Nanobody variants against small ubiquitin-related modifier

The target is small ubiquitin-related modifier (SUMO).

Target sequence: MSDEKNSKPGQEVKSEGSDHINLKVTGSDGSVVQFKIKRHTPLRKLMQAYCDRQGQSMSLIRFRFDGQAINENDTPNKLEMEDEDTIDVFTQQTGGRRS

Starting nanobody, numbered sequentially along the chain: EVQLLESGGGLVQPGGSLRLSCAASGFLIRNNNMSWVRQAPGKGPEWVSGIDARYEIAYYADSVQGRFTISRDNSKNTLYLQMNSLRAEDTAVYYCARMRVASRGGGRSTLESVSRGQGTLVTVSS

The predicted pose of the binder on its target:
């Protein structure tokens, strides 16, 4: 009698563009992991999830978007990211030496 | 006692949809990193999707992007995988897994399966 449709919590996000963004994170080994996050979510959360998934240390890799380093409190909105944009992962070079 | 029970698998035509469920007991899904992993006949396991324990962050293997959606219902302690636009290459046994971050030394960590269920078979065939 009084019930509106009550959706289950934690589900039903079918929109792909307005509040959420799909981002590809591409490693130097050619691996790709795709993330679906909200446009205001701090990217450090994505970076930590990536490191845990790939077995890597946050202190040993760098994340860049459009050639610029991503700071821990940056968000997709702040960096003006668009759906399907790519974040690149690079291994930090120790001491600037290369061999 | 920790238990994960997958269900919802079956035979479906290409282009079809299935929703997998994973009922958990002995721990709270909301406090654990959870993943779906699949294993096709004669192949090694392939990670499919994961969800972070406390964040609204879902992540996916490239092979299922745009077709699969991971979700959870914390009040029912259940993890879901909605699979749309299914293809023959999606045929596999699908496992729900509880994951943890394991230290490897040298500042590295890996995400490792701590427990998983018996799996549910998905067959995509015309």
């Amino acid at each position: 009698m009084s019930d509106e449709k009550n959706s289950k919590p934690g589900q039903e996000v079918k929109s792909e563009g307005s509040d959420h963004i799909n981002l590809k994170v591409t490693g130097s080994d050619g691996s790709v992991v795709q993330f679906k996050i909200k446009r205001h979510t701090p990217l450090r959360k994505l970076m930590q999830a990536y490191c845990d998934r790939q077995g890597q240390s946050m202190s040993l890799i760098r994340f860049r978007f459009d050639g610029q380093a991503i700071n821990e409190n940056d968000t997709p909105n702040k960096l003006e990211m668009e759906d399907e944009d790519t974040i690149d992962v690079f291994t930090q070079q120790t001491g600037g030496r290369r061999s | 006692e920790v238990q994960l029970l997958e269900s919802g698998g079956g035979l479906v035509q290409p282009g079809g949809s299935l929703r997998l469920s994973c009922a958990a007991s002995g721990f709270l899904i909301r406090n654990n990193n959870m993943s779906w992993v699949r294993q096709a006949p004669g192949k090694g396991p392939e990670w499919v999707s994961g969800i972070d324990a406390r964040y609204e962050i879902a992540y996916y293997a490239d092979s299922v992007q745009g077709r699969f959606t991971i979700s959870r219902d914390n009040s029912k302690n259940t993890l879901y995988l909605q699979m749309n636009s299914l293809r023959a290459e999606d045929t596999a046994v699908y496992y729900c897994a509880r994951m943890r971050v394991a230290s490897r030394g040298g500042g590295r960590s890996t995400l490792e399966s701590v427990s998983r269920g018996q799996g549910t078979l998905v067959t995509v065939s015309s």

All structures and outcomes described here are computed predictions, not laboratory measurements.

Round 1. The binder receives I57E in CDR2 and V101N in CDR3. Its Ile57 rests against target Phe35, Ile37 and Lys45, and its Val101 against target Asp52. Set against the starting design, the variant is predicted to bind far less well. It has no reliable placement on the target and is set aside. A carboxylate on the nonpolar Phe35 and Ile37 surface is a plausible cause, although V101N may share the blame.

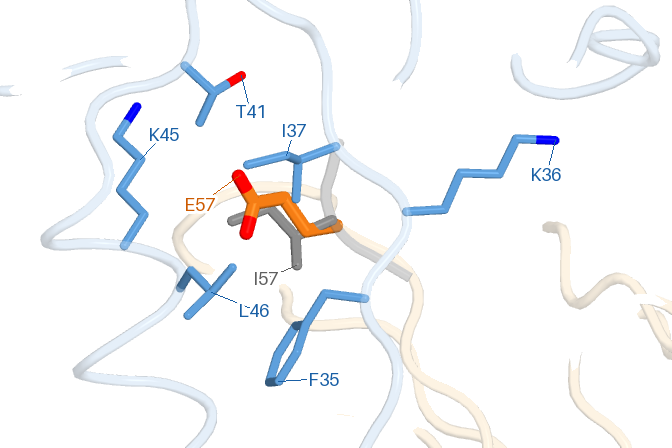
I57E laid onto the earlier pose near target Phe35, Ile37 and Lys45, with the old side chain gray, the new one orange and target residues blue. Here and below, any dashes link polar atoms that lie close in one sampled model; the discussion ignores those that don't recur across predictions.

Round 2. L111T replaces a CDR3 leucine that lies against target Asp52 and Arg53 and shares a main-chain hydrogen bond with that aspartate. Carrying L111T, the nanobody is expected to be a much weaker binder than the starting design. Its bound position becomes uncertain. Threonine retains the backbone groups, so the likely problem is a short, polar, β-branched side chain that cannot cover the target helix as leucine does.

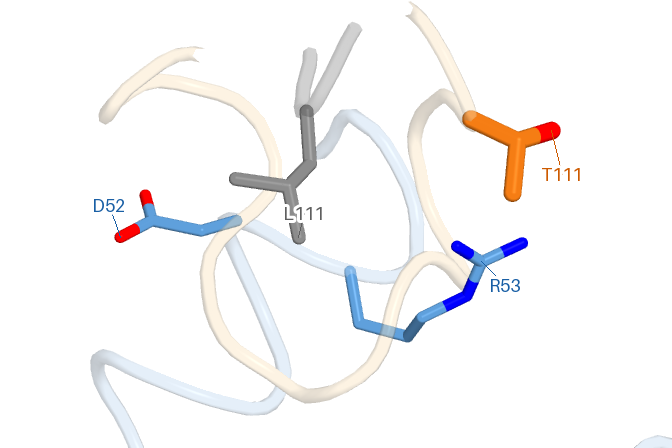
L111T overlaid on the earlier pose, beside target Asp52 and Arg53.

Round 3. I57V shortens the binder side chain that meets target Phe35, Ile37 and Lys45, while G106L replaces a CDR3 glycine with no consistent target contact. Essentially no effect on affinity is expected, and the starting design remains the best design so far. Val57 keeps the same partners, Leu106 grazes target Ser57, and the salt bridge from binder Glu56 to target Lys38 disappears. Valine probably preserves enough nonpolar surface to stand in for isoleucine.

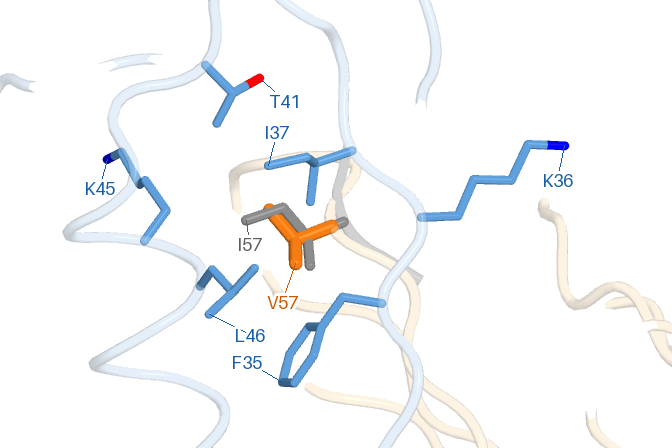
I57V among target Phe35, Ile37, Lys45 and Leu46.

Round 4. E56D and S109T are made together. Binder Glu56, in CDR2, pairs with target Lys38, and binder Ser109, in CDR3, lightly contacts target Cys51, Asp52, Gly55 and Gln56. These substitutions within the binding region are predicted to strongly disfavor binding and are not kept. The modelled complex is too uncertain to assign new contacts. Aspartate may be too short to reach Lys38, or threonine may crowd the end of the target helix, and this round cannot separate the two.

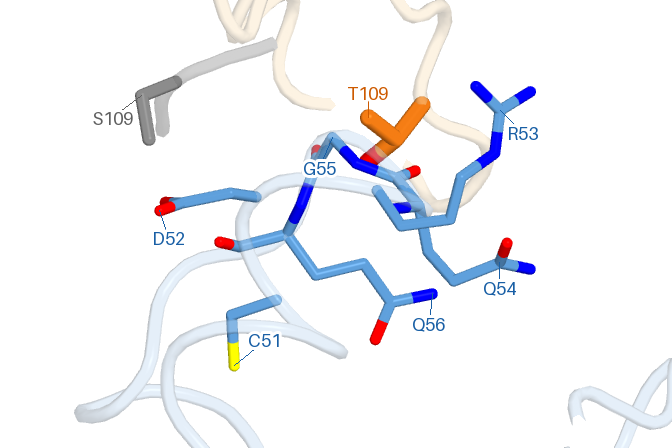
S109T overlaid on the earlier pose, near target Cys51, Asp52, Gly55 and Gln56.

Round 5. S109H puts an imidazole ring in place of the small binder serine that skims target Cys51, Asp52, Gly55 and Gln56. Introduced into the best design so far, it produces a predicted loss in binding. No dependable arrangement of the complex emerges, and the serine stays. Histidine may be too bulky for the space where CDR3 passes the end of the helix.

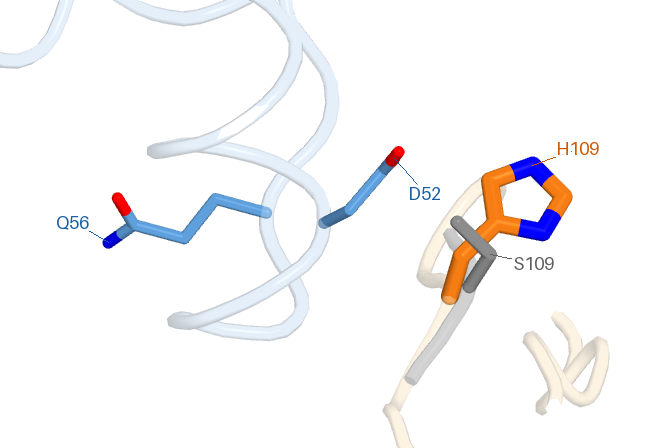
S109H beside target Asp52 and Gln56.

Round 6. Y55F removes the hydroxyl from a CDR2 tyrosine that leans on target Lys45, and S109T again alters the binder serine near target Asp52 and Gly55. The pair makes predicted binding much weaker and is dropped. Neither new side chain can be placed with confidence. Because this variant shares S109T with that of round 4, the threonine is a possible common cause, but neither round isolates it.

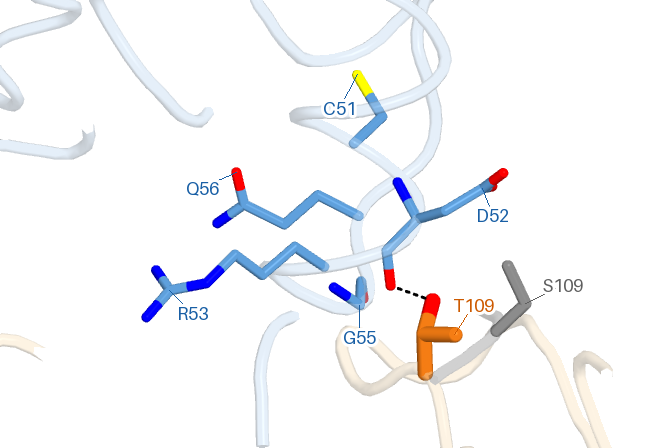
S109T with target Cys51, Asp52, Arg53, Gly55 and Gln56.

Round 7. S109T is now made alone, at the binder serine bordering target Cys51, Asp52, Gly55 and Gln56. When the variant is set against the best design so far, still the starting design, its computed binding is far inferior. It again lacks a well-defined position on the target. S109T is thus sufficient to account for rounds 4 and 6, which consequently say little about E56D or Y55F. In this version of the binder, the added methyl group may crowd the target or disturb the shape of the loop.

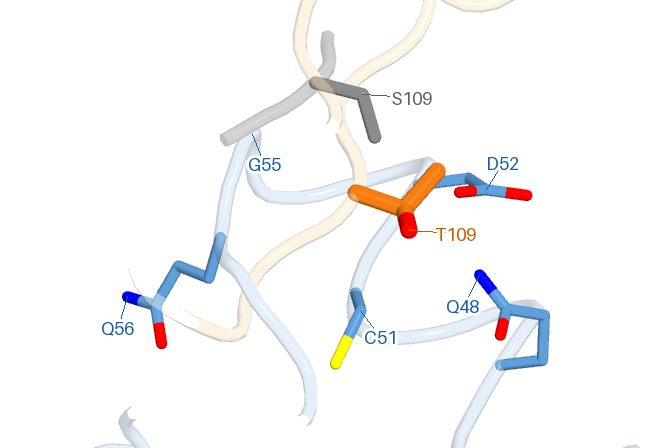
S109T laid onto the earlier pose, near target Gln48, Cys51, Asp52 and Gln56.

Round 8. I57T changes the binder isoleucine seated on target Phe35, Ile37 and Lys45, and G107S changes a CDR3 glycine whose backbone hydrogen-bonds to target Ser57. Carrying both, the nanobody is predicted to bind much more weakly than the best design so far. Its contacts cannot be read reliably. Threonine is about the size of the valine tolerated in round 3, which suggests that polarity is unwelcome at position 57. Loss of glycine's flexibility at position 107 could also be responsible.

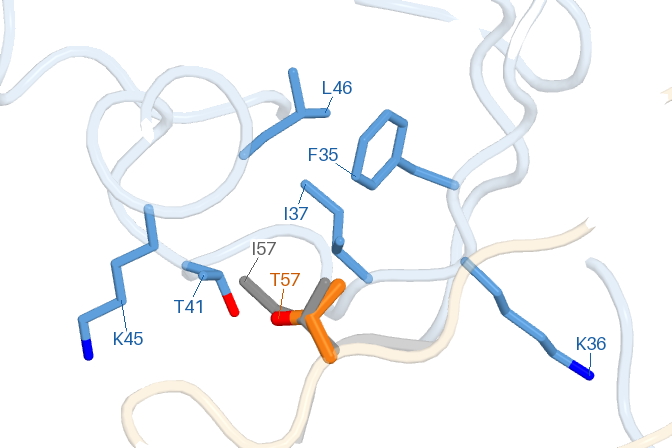
I57T overlaid on the earlier pose, among target Phe35, Ile37 and Lys45.

Round 9. A58D replaces a CDR2 alanine whose main chain hydrogen-bonds to that of target Lys36, and G106L replaces the binder glycine that has no regular partner. The predicted effect on affinity is beneficial, and the variant becomes the best design so far. Asp58 keeps the backbone bond, Leu106 brushes target Ser57, and binder Tyr55 gains contact with target Gln48. A negative charge may suit a strand that bears Lys36 and Lys38, although no salt bridge from Asp58 is seen and neither substitution is tested alone.

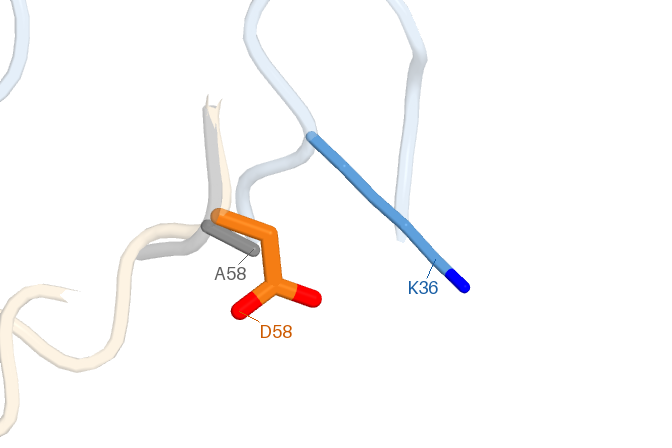
A58D beside target Lys36.

Round 10. On this new background, Y55F alters the binder tyrosine lying against target Lys45 and Gln48, and L106G removes the leucine that just reaches target Ser57. Together they are predicted to strongly favor binding, and both are carried forward along with A58D. Phe55 keeps the tyrosine's partners, Gly106 remains marginally in touch with Ser57, and binder Tyr59 loses its contact with target Val33. These small changes do not explain so large a gain, and the credit cannot be divided. The result does suggest that neither the hydroxyl at position 55 nor the leucine at position 106 is needed.

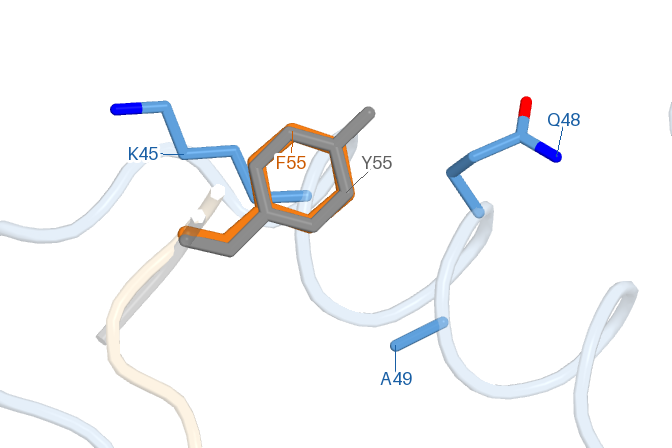
Y55F with target Lys45, Gln48 and Ala49.

Round 11. M99L replaces a CDR3 methionine that makes no sustained contact with the target. Introduced into the best design so far, it produces a predicted gain in binding and is carried forward. Leu99 makes only glancing contact with target Arg53, which seems too little to explain the gain. The less flexible leucine may instead help to settle the base of CDR3 in a shape that fits the target.

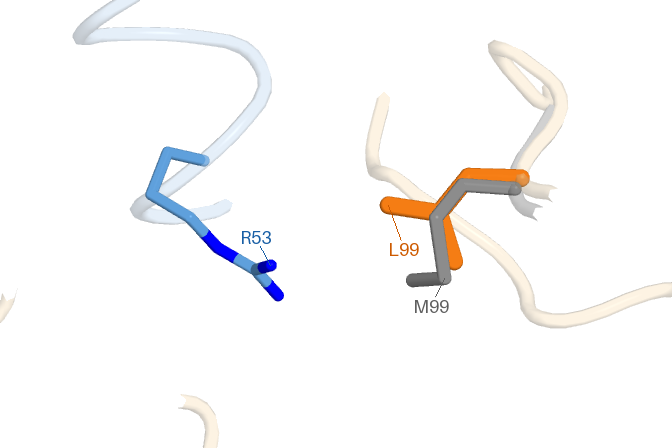
M99L near target Arg53.

Round 12. D52N neutralizes the binder's Asp52, a CDR2 residue close to the like-charged Asp52 of the target, while G107D adds a charge at a binder glycine that now only skims target Ser57. The pair makes modelled binding much weaker and is not kept. The variant has no trustworthy bound orientation. Relieving charge repulsion would ordinarily help, so suspicion falls on the loss of Gly107, as in round 8. Binder Asp52 could nevertheless have a structural role, and neither change is isolated.

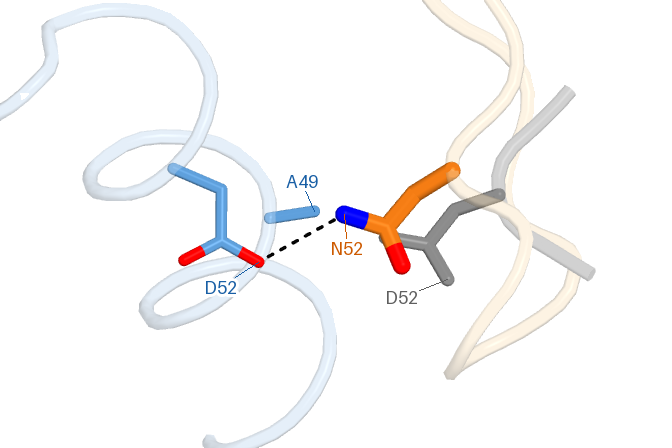
Binder D52N near target Ala49 and Asp52.

Round 13. R108L replaces a CDR3 arginine that lies along target Gly55, Gln56 and Ser57 and hydrogen-bonds to the Gly55 backbone. Compared with the best design so far, the variant is far inferior in predicted binding. Where it would sit on the target is unclear. The leucine side chain cannot donate a hydrogen bond and probably makes a poor partner for this polar loop.

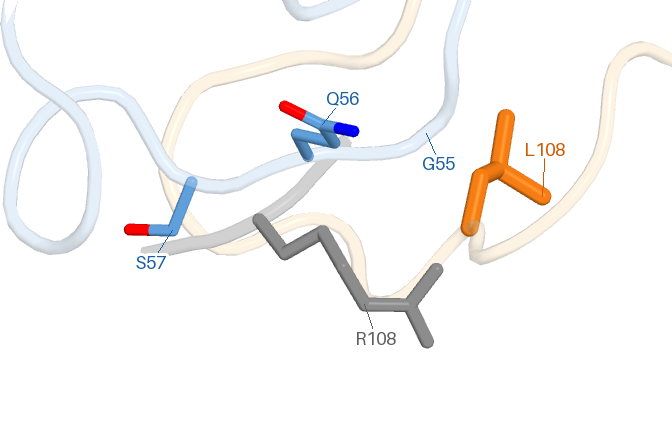
R108L overlaid on the earlier pose, beside target Gly55, Gln56 and Ser57.

Round 14. R108S shortens the binder arginine that engages target Gly55 to Ser57, and L111D replaces the binder leucine that covers target Asp52 and Arg53. With both substitutions, the nanobody is expected to be a far weaker binder than the best design so far. It shifts on the target, leaving Ser108 faintly in contact with target Asp52 and Gly55, and Asp111 without a steady partner. The hydrogen bonds from both positions are gone. Serine probably lacks the reach of arginine, and the new carboxylate may be repelled by target Asp52.

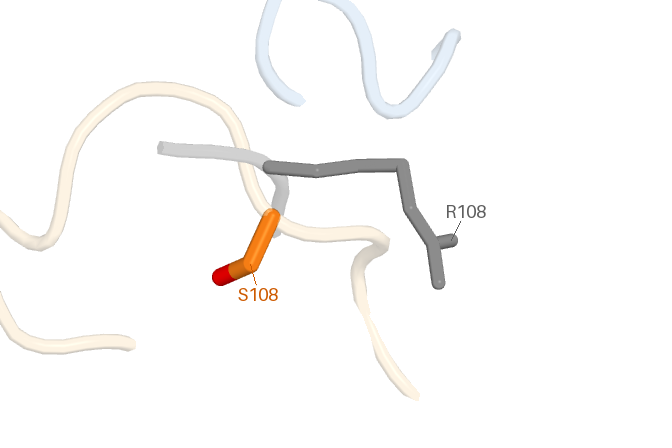
R108S, with the old binder laid onto the new pose and no target residue close enough to draw.

Round 15. S109T and T110S exchange neighboring CDR3 residues. In the best design so far, Ser109 hydrogen-bonds to target Asp52, and Thr110 lightly contacts target Asp52 and Gly55. No appreciable effect on affinity is expected, and the pair is not adopted. Thr109 keeps the hydrogen bond, and Ser110 keeps the light contacts. The penalty for threonine in round 7 therefore appears to depend on context. A smaller neighbor may make room for it, or the substitutions adopted since then may make the interface more tolerant.

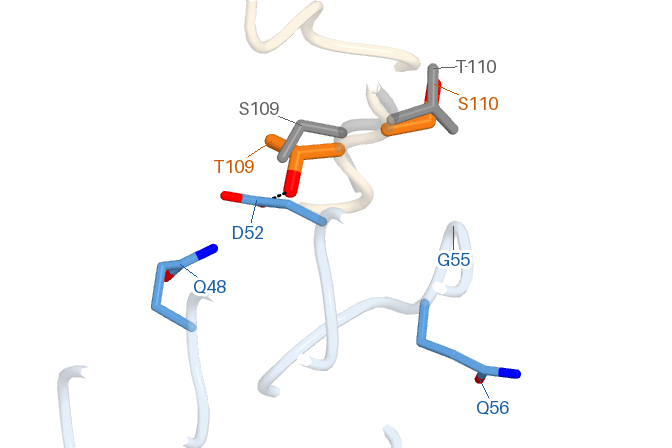
S109T and T110S with target Gln48, Asp52, Gly55 and Gln56.

Round 16. Y59D replaces a CDR2 tyrosine that rests on target Phe35 and Arg53, and S109D replaces the binder serine hydrogen-bonded to target Asp52. Within the binding region, these aspartates are predicted to strongly disfavor binding, and they are discarded. No clear binding mode remains. Either could be responsible, since Asp59 gives up an aromatic surface and Asp109 would bring a negative charge next to a target carboxylate.

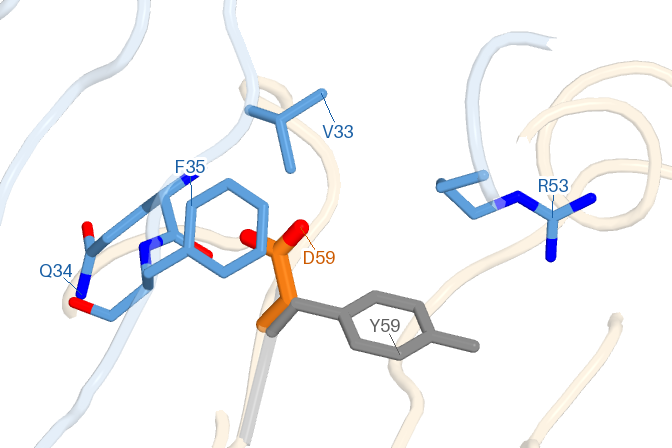
Y59D overlaid on the earlier pose, near target Val33, Phe35 and Arg53.

Round 17. I57L moves the branch point of the binder side chain that now contacts target Phe35, Ile37, Lys45 and Leu46. Introduced into the best design so far, it produces little or no net change in predicted binding, and isoleucine stays. Leu57 keeps Phe35, Ile37 and Leu46 as partners and trades Lys45 for target Ala49. As with valine, this groove between strand and helix seems to accept some variation in aliphatic shape.

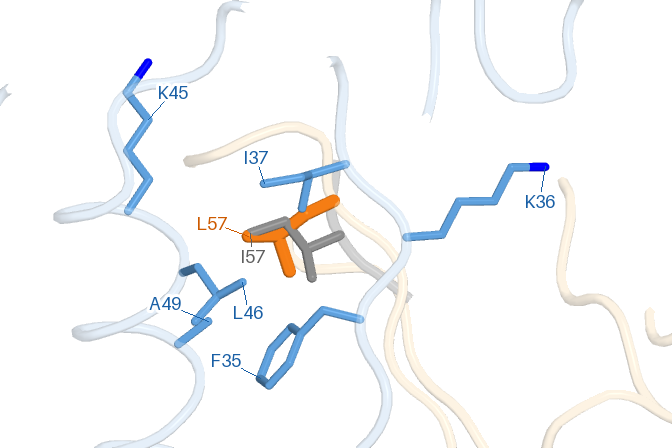
I57L among target Phe35, Ile37, Leu46 and Ala49.

Round 18. I57Y places a phenol ring where the binder's isoleucine meets target Phe35, Ile37, Lys45 and Leu46. It makes computed binding much weaker and is rejected. The nanobody no longer has a convincing position on the target. Tyrosine is probably too large and rigid for a groove that accommodates valine, isoleucine and leucine, and its hydroxyl may be costly to bury.

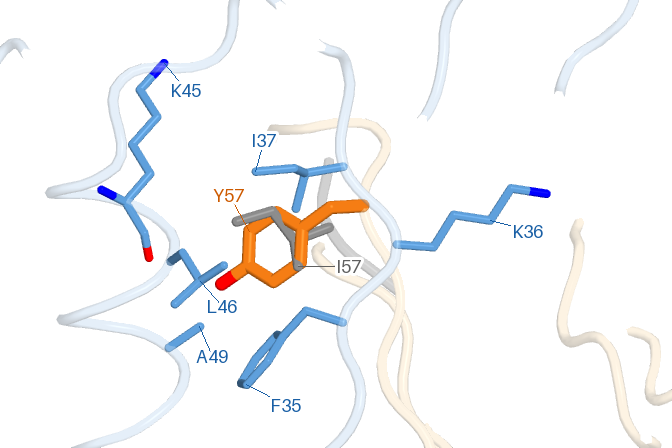
I57Y laid onto the earlier pose, among target Phe35, Ile37, Lys45 and Leu46.

Round 19. Y59R replaces the binder tyrosine that contacts target Phe35 and Arg53. Set against the best design so far, the variant shows far inferior predicted binding. Its interface cannot be defined with confidence. Arginine removes the aromatic ring and would bring a positive charge near target Arg53. Together with round 16, this suggests that the site prefers a neutral ring to a charge of either sign.

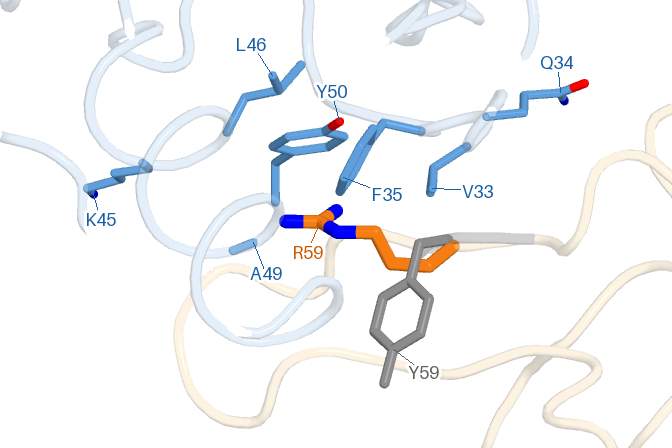
Y59R overlaid on the earlier pose, near target Val33, Phe35, Ala49 and Tyr50.

The best design overall is that of round 11. It carries Y55F, A58D and M99L, has a confidently modelled interface, and is predicted to bind far better than the starting design.

Final sequence: EVQLLESGGGLVQPGGSLRLSCAASGFLIRNNNMSWVRQAPGKGPEWVSGIDARFEIDYYADSVQGRFTISRDNSKNTLYLQMNSLRAEDTAVYYCARLRVASRGGGRSTLESVSRGQGTLVTVSS

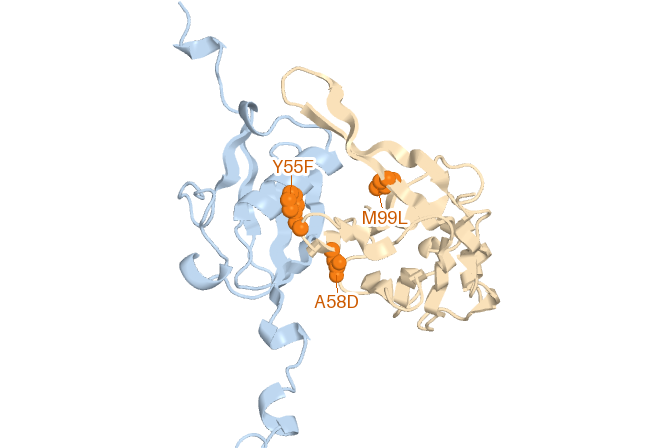
The final complex, with the target pale blue, the binder pale orange and the side chains that differ from the start as orange spheres.

The predictions favor a binder that pairs with the edge of the target's strand and fills the groove between that strand and the helix. Binder Asp58 and Tyr60 make main-chain hydrogen bonds with target Lys36 and Gln34, respectively. The binder's framework adds Trp47 against target Val33 and Arg53, Asp62 against Val32, and Gln65 against Gln34, although these positions are not varied. In the groove, binder position 57 needs a medium-sized aliphatic side chain, and position 59 does best with its tyrosine. Phenylalanine at 55 and aspartate at 58 are favored in combination, while leucine at 99 gives a predicted gain as a single substitution.

At the end of the helix, the predictions favor binder Leu111 over target Asp52 and Arg53, and binder Arg108 along the loop from Gly55 to Ser57. Target Asp52 also forms a salt bridge with binder Arg54 and a hydrogen bond with binder position 109, where serine is the safest choice and threonine is tolerated only in some contexts. The changes to avoid are tyrosine at 57, charge at 59, histidine at 109, loss of the arginine at 108, and a short polar residue at 111. Polar residues at 57, aspartate at 109 and replacements for Gly107 also look unfavorable, although that evidence comes only from paired substitutions.